How do you get a nanobody to grip a surface where greasy side chains sit among lysines, aspartates and polar loops? That is the problem at this site on a 4'-phosphopantetheinyl transferase domain-containing protein from Allofrancisella. Covering hydrocarbon generally pays, but any polar group stripped of water along the way needs a new partner.

Target sequence: MQNVYIFILATKNFTPIGIAKVLKDRFSIEISPNQKSFSNFIRYWVFSEYFKIKNPLFYVDDNNKPFLISSKDFKFSISHTTETVVIAVANNDIGIDVENINIKRKFLNVAERYFNERESQILRESSNLDKDFYTLWTLKEAQVKRNGLGIAYGFAEAKFSRNNRSWHSDNYPNDFFSFEKNEDIFSVCSKNIANKNISVFNIIEDFSFQEFKIA

Starting nanobody (VHH): QVQLQESGGGLVQAGGSLRLSCAASEHWSRIRVMGWFRQAPGKEREFVAAIILKSGNTYYADSVKGRFTISRDNAKRTQYLQMSSLKPEDTAVYYCAAVARRSTSGNKEYDYYWGQGTQVTVSS

Structure prediction before any mutation:
Amino acid sequence: MQNVYIFILATKNFTPIGIAKVLKDRFSIEISPNQKSFSNFIRYWVFSEYFKIKNPLFYVDDNNKPFLISSKDFKFSISHTTETVVIAVANNDIGIDVENINIKRKFLNVAERYFNERESQILRESSNLDKDFYTLWTLKEAQVKRNGLGIAYGFAEAKFSRNNRSWHSDNYPNDFFSFEKNEDIFSVCSKNIANKNISVFNIIEDFSFQEFKIA
Amino acid sequence: QVQLQESGGGLVQAGGSLRLSCAASEHWSRIRVMGWFRQAPGKEREFVAAIILKSGNTYYADSVKGRFTISRDNAKRTQYLQMSSLKPEDTAVYYCAAVARRSTSGNKEYDYYWGQGTQVTVSS
Repeated sequence: MQNVYIFILATKNFTPIGIAKVLKDRFSIEISPNQKSFSNFIRYWVFSEYFKIKNPLFYVDDNNKPFLISSKDFKFSISHTTETVVIAVANNDIGIDVENINIKRKFLNVAERYFNERESQILRESSNLDKDFYTLWTLKEAQVKRNGLGIAYGFAEAKFSRNNRSWHSDNYPNDFFSFEKNEDIFSVCSKNIANKNISVFNIIEDFSFQEFKIA
Repeated sequence: QVQLQESGGGLVQAGGSLRLSCAASEHWSRIRVMGWFRQAPGKEREFVAAIILKSGNTYYADSVKGRFTISRDNAKRTQYLQMSSLKPEDTAVYYCAAVARRSTSGNKEYDYYWGQGTQVTVSS
């Protein structure tokens, strides 16, 4: 597969009870109707309805991370905010992270704790600190999710620099793709993603897939 | 590297039975799920059955429920597919599959491992 597929769901357009009903009716899956049901829904719906895997089967490990059992070699990563759930799908190891730029934090204190000095200095000099912070954070999280190393070690290995408003990975220059939608920042990490076809879809209120062009 | 060795395929008349075996000679402790997929000529490979090695929980495709039984023997590092009431439409190459941790340290990702396949032919 030379494509990377990204599916986005705005949770405000749905209810947890409605999502749980679809899971029960279409997949015979019983889950509690809560905000976590959107992460369950998105993986079942996407693999069933887009990729045509009838009755998708997942192994869920002790950390509650699901793995698809399929003859097709799909890899995926899921991330969410309060109002957004996203899944990225590819044939290579893949990580995705999403953050809403309107969530205020002590950005420079967090940077001092988790980012290297070069990256922290870029943030101290930023004219748009919120956006730069969340862009860097999502890039690092996407890399950590792709390689499975965890924040403590993985953030130290995930090094970035900035040139003319663009962030660049020191070690993996072709492995990142970032975009914004509705004040959410998304970052995706997968081998050579810079040279792949990337398809982005919204899952809309009738559960159909509507392609979203990234300008 | 997880290595899977299948056995038990062959020719059988409709209504008959076969038992497929799949042994994992290396790295059994990394394996979490074992199962079977099948591929008939001109068709895509399809799911048949799976077993979670730790819990023993089993899963079946609708087309084989009630006729096929998957099991495992952890001491022998082997999983089995007992196929009964075989039909001509069960004719396919059957592939053993495993989902296993990529390594025992650091990296917590899983990979998919496949056997070479064994032919099952059900004559009418």

Every structure here is predicted, and every binding outcome is inferred from those models rather than measured. Each design mutates the best one so far, which I call the template. Target residues are labelled as such, and all others belong to the nanobody.

## Design 1: Y110V+D111N

Predicted binding after Y110V+D111N is far worse than that of the starting template. In CDR3, Y110 lies against target Y59, D61 and F67, while D111 forms a salt bridge with target K75. The mutant cannot be placed reliably on the target. Removing the ring, the charge or both could be responsible, and neither mutation is kept.

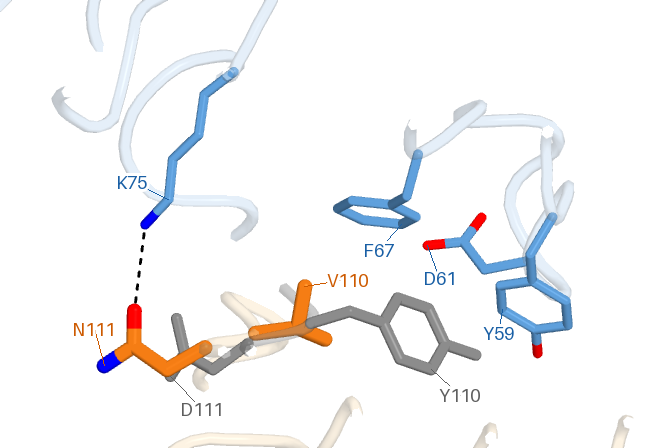
Y110V+D111N beside target Y59, D61, F67 and K75, with old side chains in gray, new ones in orange and target residues in blue. Here and below, any dashes link polar atoms that lie close in one sampled model; a bond that most other predictions lack is treated as absent in the text.

## Design 2: V33L+N107L

Once V33L+N107L is made, the modelled interaction is severely undermined. V33 in CDR1 rests on target Y59 and I69, and N107 in CDR3 only grazes target N147. Leucine might crowd the first spot or suit the second poorly, but the model gives no dependable arrangement in which to check. The template stays.

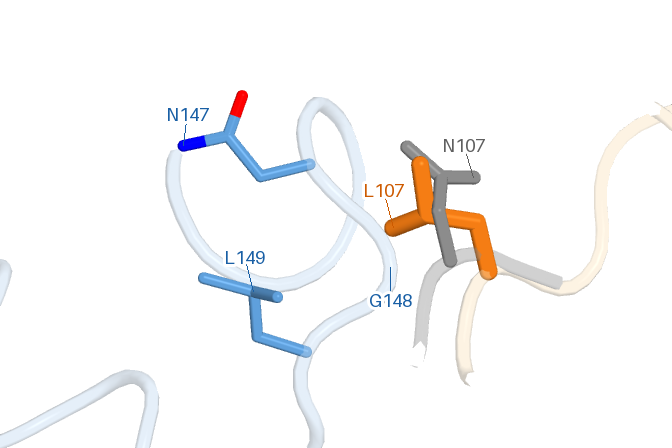
N107L with target N147, G148 and L149.

## Design 3: E109N

The E109N interface is predicted to be better than the template's. This CDR3 residue gives up its salt bridge with target K65 and instead hydrogen bonds to target D93 and the backbone of target R146. Next door, K108 gains a backbone-to-backbone hydrogen bond with target G148. A short, neutral amide probably fits better because it can donate hydrogen bonds, which a carboxylate cannot. This becomes the template.

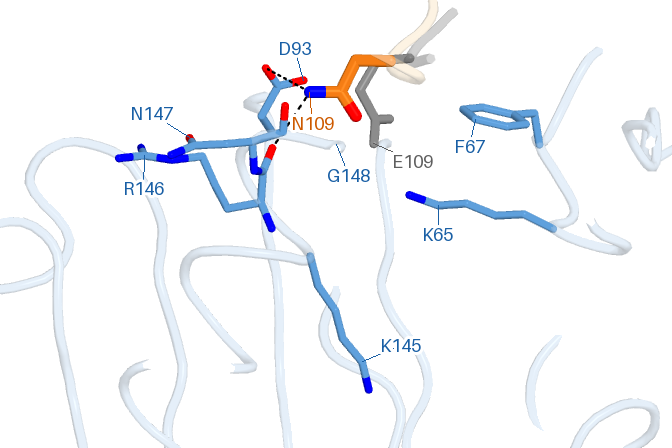
E109N among target K65, F67, D93 and K145 through G148.

## Design 4: I52L+Y59Q

Following I52L+Y59Q, the target is expected to be bound less well than by the template. Both CDR2 positions keep their partners, 52 against target Y59 and 59 against target L57. Other contacts rearrange, with Y112 and W114 leaving target K72 and Y110 gaining a hydrogen bond to target D61. Glutamine may cover a leucine less well than tyrosine does, but the contacts give no clear explanation. Both mutations are dropped.

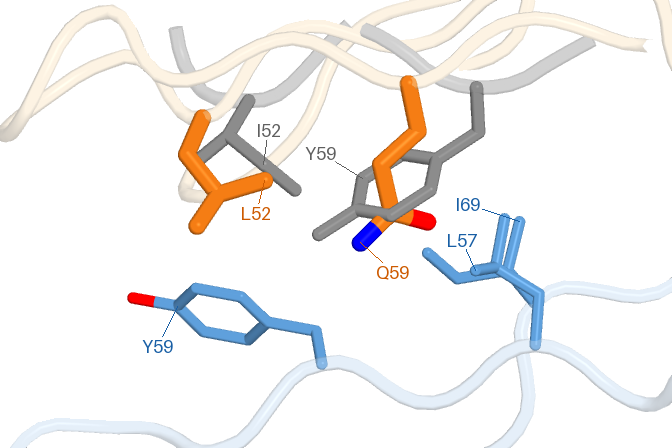
I52L+Y59Q with target L57, Y59 and I69.

## Design 5: D111Y

For predicted binding, D111Y is beneficial. In the template, this CDR3 aspartate pairs with target K75 but also sits near the like charge of target D93. Tyrosine lies against that target aspartate and hydrogen bonds to it, plausibly turning a repulsion into an attraction.

N109 and Y110 also gain hydrogen bonds to target K65 and D61, respectively. R102 loses both its salt bridge with target D93 and its unfavorable closeness to target K75. D111Y joins E109N in the template.

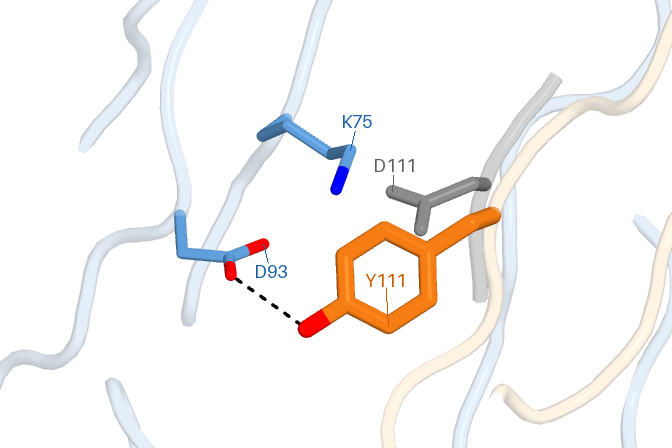
D111Y with target K75 and D93.

## Design 6: Y110I

The Y110I mutation hurts computed binding. Isoleucine still touches target Y59 and F67, and its backbone hydrogen bonds to target K75. However, the tyrosine's packing and hydrogen bond with target D61 disappear, as does the bond from N109 to target K65. A side chain that branches right next to the backbone may fit too poorly to repay those losses, and Y110 stays.

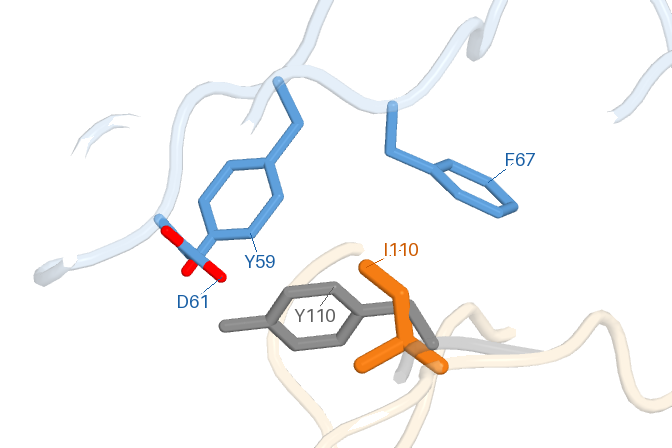
Y110I with target Y59, D61 and F67.

## Design 7: K54S

Predicted binding after K54S is on par with the template's. K54 in CDR2 makes only glancing contact with target D62 in this model, and serine finds no lasting partner. Y110 picks up a backbone hydrogen bond to target K75. The lysine probably contributes little, as is common for charges at the watery rim of an interface. The template keeps K54.

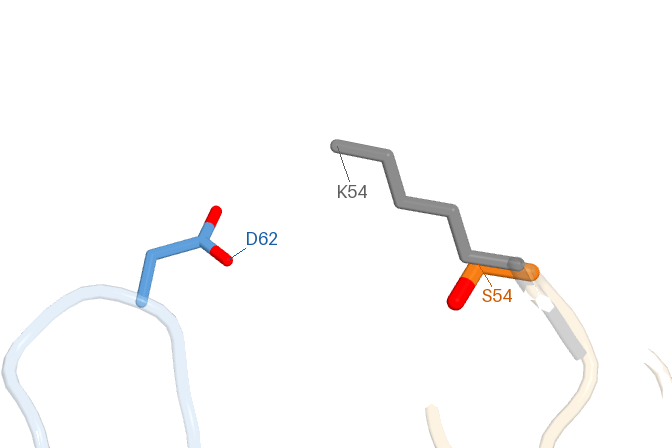
K54S with target D62.

## Design 8: Y59A+V99D

With Y59A+V99D, the modelled interaction is badly undermined. The nanobody's Y59 covers target L57 and I69, and V99 in CDR3 sits against target F67. No trustworthy placement emerges for the mutant. Alanine removes most of a packing surface and aspartate brings charge to a nonpolar contact, so either could do the damage. Neither is carried forward.

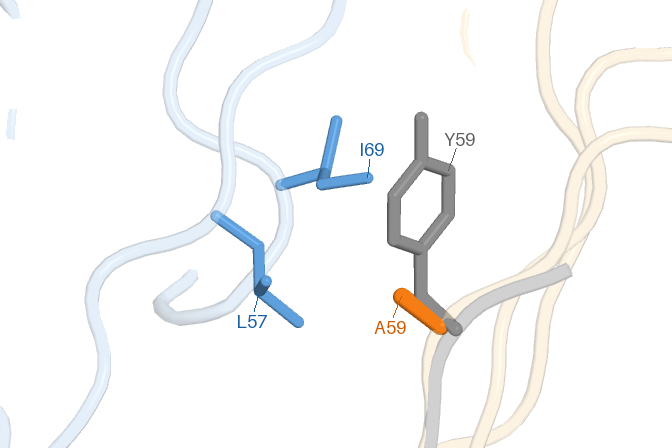
Y59A overlaid on the earlier design's pose, with target L57 and I69.

## Design 9: N107S+Y110L

The predicted interface for N107S+Y110L is better than the template's. S107 hydrogen bonds to the backbone of target N147, where asparagine only brushed the surface. L110 keeps the packing against target Y59 and F67 and makes a backbone hydrogen bond to target K75, while contact with target D61 and the bond from N109 to target K65 are lost.

Isoleucine has the same contacts at 110 and fares worse, so the difference may lie in leucine's shape, the serine's new bond or both. Both mutations enter the template.

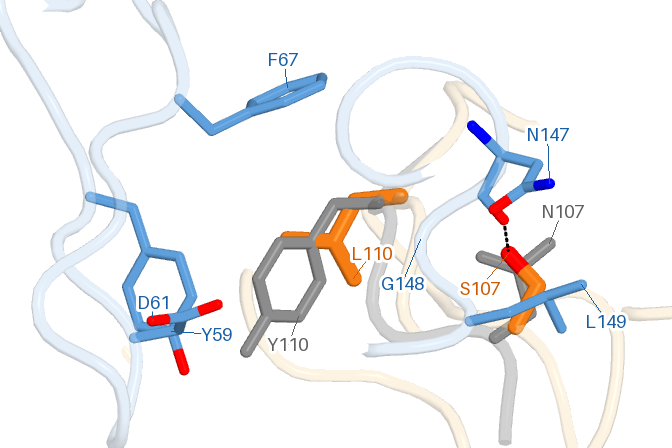
N107S+Y110L with target Y59, D61, F67 and N147 through L149.

## Design 10: I52L+Y112E

Following I52L+Y112E, the target is expected to be bound far less well. L52 still meets target Y59. In CDR3, Y112 lies against target F67 and K72 and hydrogen bonds to the backbone of target L68 and I69, whereas glutamate holds on to nothing consistently. The nanobody shifts, and S107 and K108 lose their bonds to target N147 and G148. Losing the ring looks the likelier cause, though this pair cannot establish that. The template is unchanged.

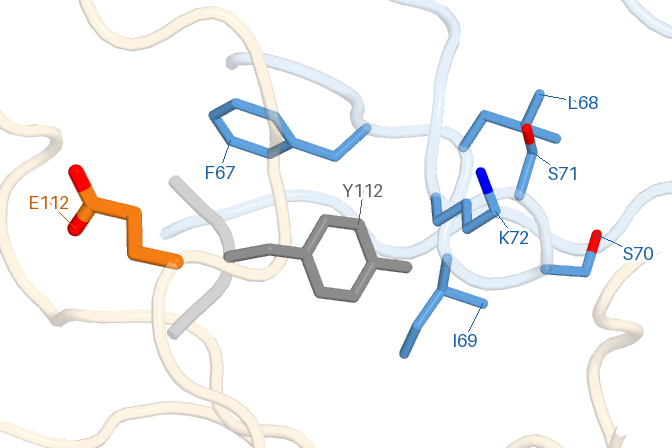
Y112E with target F67 through K72.

## Design 11: V99I+S107N

For computed binding, V99I+S107N is inconsequential. The larger I99 reaches target I69 as well as target F67, while going back to N107 gives up the hydrogen bond to the backbone of target N147. A small gain may cancel a small loss, or neither may matter much. The template retains V99 and S107.

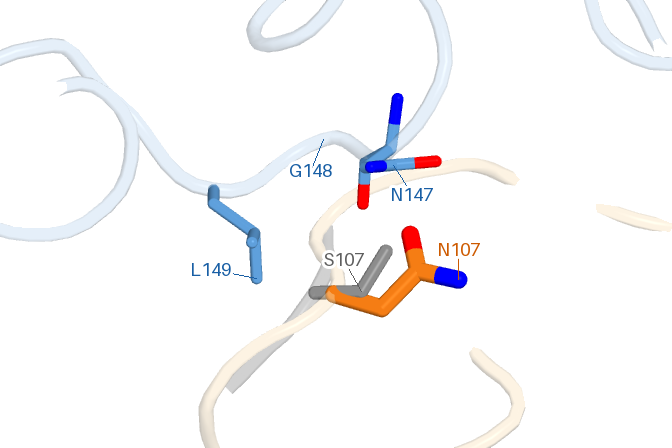
S107N with target N147, G148 and L149.

## Design 12: A50I

The A50I mutation hurts predicted binding. A50 in CDR2 scarcely reaches target I69. Isoleucine makes proper contact, but the nanobody's F47 and Y59 both lose theirs with that same residue. The extra bulk seems to displace neighbors that already do the job, so A50 stays.

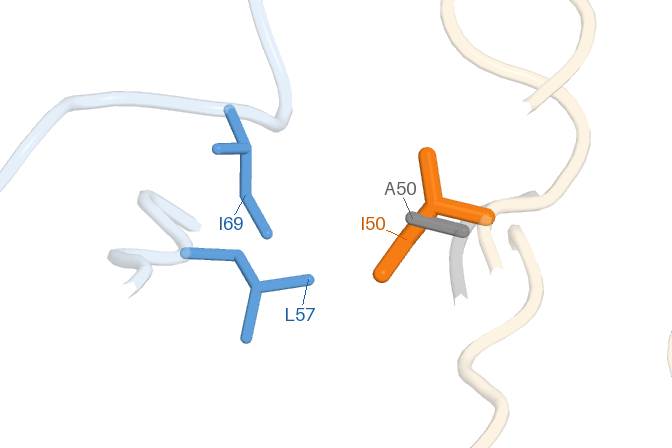
A50I with target L57 and I69.

## Design 13: Y112D

Modelled binding after Y112D is far worse than the template's. Aspartate keeps neither the tyrosine's packing against target F67 and K72 nor its hydrogen bonds to the target backbone. The nanobody shifts again, releasing target N147 and G148, and a new salt bridge from R32 to target D61 does not rescue it.

This time the mutation stands alone. Together with Y112E, it suggests that an acid cannot replace the ring here, even with a target lysine nearby. The template keeps Y112.

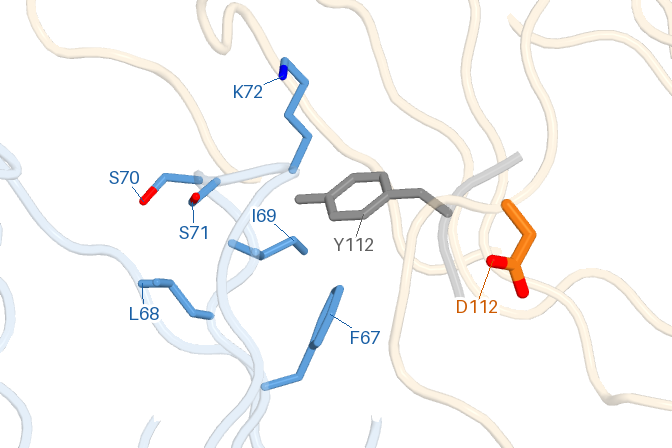
Y112D with target F67 through K72.

## Design 14: I52T+Y112W

Once I52T+Y112W is made, the predicted interaction is strengthened. T52 maintains contact with target Y59. W112 lacks the tyrosine's hydrogen bonds to the target backbone but spreads across target F67, I69 and K72, and framework F37 now also reaches target K72. Broad aromatic coverage may therefore matter more at 112 than those bonds, although the threonine's share cannot be separated. Both go into the template.

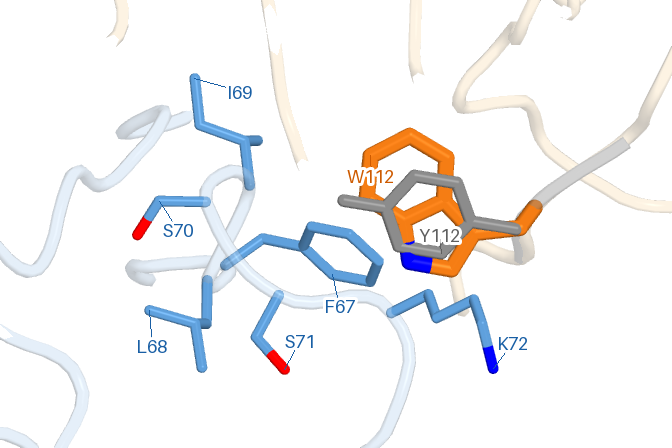
Y112W with target F67 through K72.

## Design 15: N109F

For predicted binding, N109F is very harmful. Phenylalanine touches target K65, D93, K145, R146 and G148, but it cannot replace the asparagine's hydrogen bond to the backbone of target R146. The backbone bonds from K108 to target G148 and from L110 to target K75 go too. A bulky nonpolar ring probably disturbs the loop and covers polar groups without satisfying them. N109 stays.

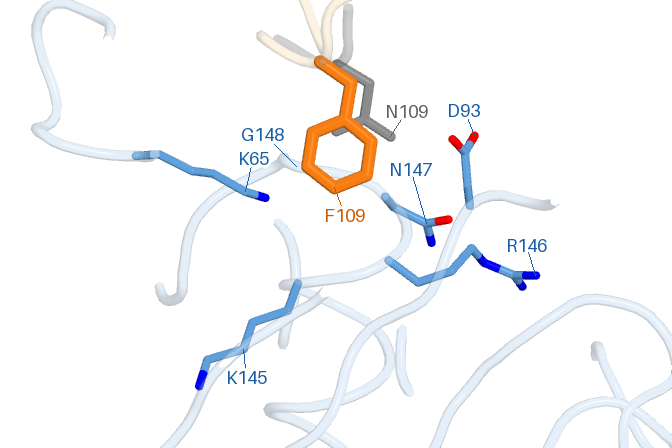
N109F among target K65, D93 and K145 through G148.

## Design 16: Y59L+G106S

Following Y59L+G106S, the target is expected to be bound much more weakly. L59 fails to hold the tyrosine's contacts with target L57 and I69, and framework F37 and R45 slip off target K72. In CDR3, S106 only skims target G148, L149 and Y153. Hydrophobicity without a ring's reach may be insufficient at 59, but replacing glycine could also strain the loop. Neither mutation is kept.

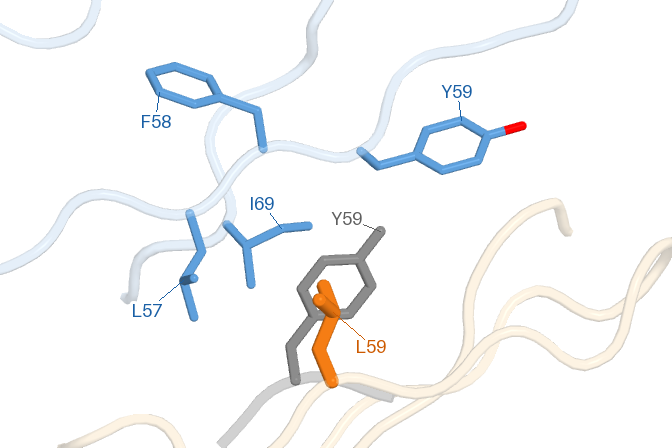
Y59L with target L57, F58, Y59 and I69.

## Design 17: Y59N+L110N

The Y59N+L110N pair sharply hurts computed binding. N59 retains target L57 but loses target I69. N110 retains target F67 but loses target Y59 and the backbone bond to target K75. Framework F37 and R45 also trade target K72 for target S70 and S71. Small polar amides probably cover these hydrophobic spots poorly, though the blame cannot be divided. The template stands.

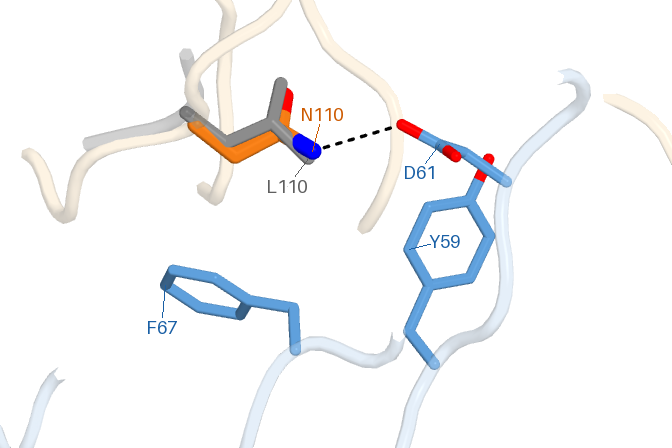
L110N with target Y59, D61 and F67.

## The resulting nanobody

The best overall is design 14, which carries I52T+N107S+E109N+Y110L+D111Y+Y112W. Its interface is confidently modelled, and it is predicted to bind far better than the start.

Final sequence: QVQLQESGGGLVQAGGSLRLSCAASEHWSRIRVMGWFRQAPGKEREFVAAITLKSGNTYYADSVKGRFTISRDNAKRTQYLQMSSLKPEDTAVYYCAAVARRSTSGSKNLYWYWGQGTQVTVSS

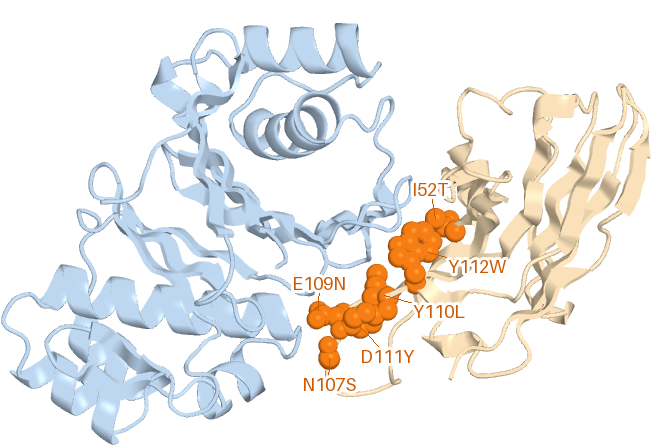
The whole final complex, with the target in pale blue, the nanobody in pale orange and side chains that differ from the start as orange spheres.

The predictions favor well-fitted hydrophobic cover over target L57, Y59, F67 and I69. On the nanobody, that means a large aromatic at 112, tyrosine at 59 and leucine at 110, supported by V33, F47 and valine or isoleucine at 99. Several of these preferences come from paired mutations and are less certain for it. Around target D93 and R146 through G148, the models prefer neutral hydrogen-bonding groups: asparagine at 109, tyrosine at 111 and possibly serine at 107.

They disfavor acids at 109, 111 and especially 112, added hydrophobic bulk at 50 or 109, isoleucine at 110 and, tentatively, losing the ring at 59. On this surface, a salt bridge can be worth trading away, and a new contact seems a poor bargain when it costs its neighbors theirs.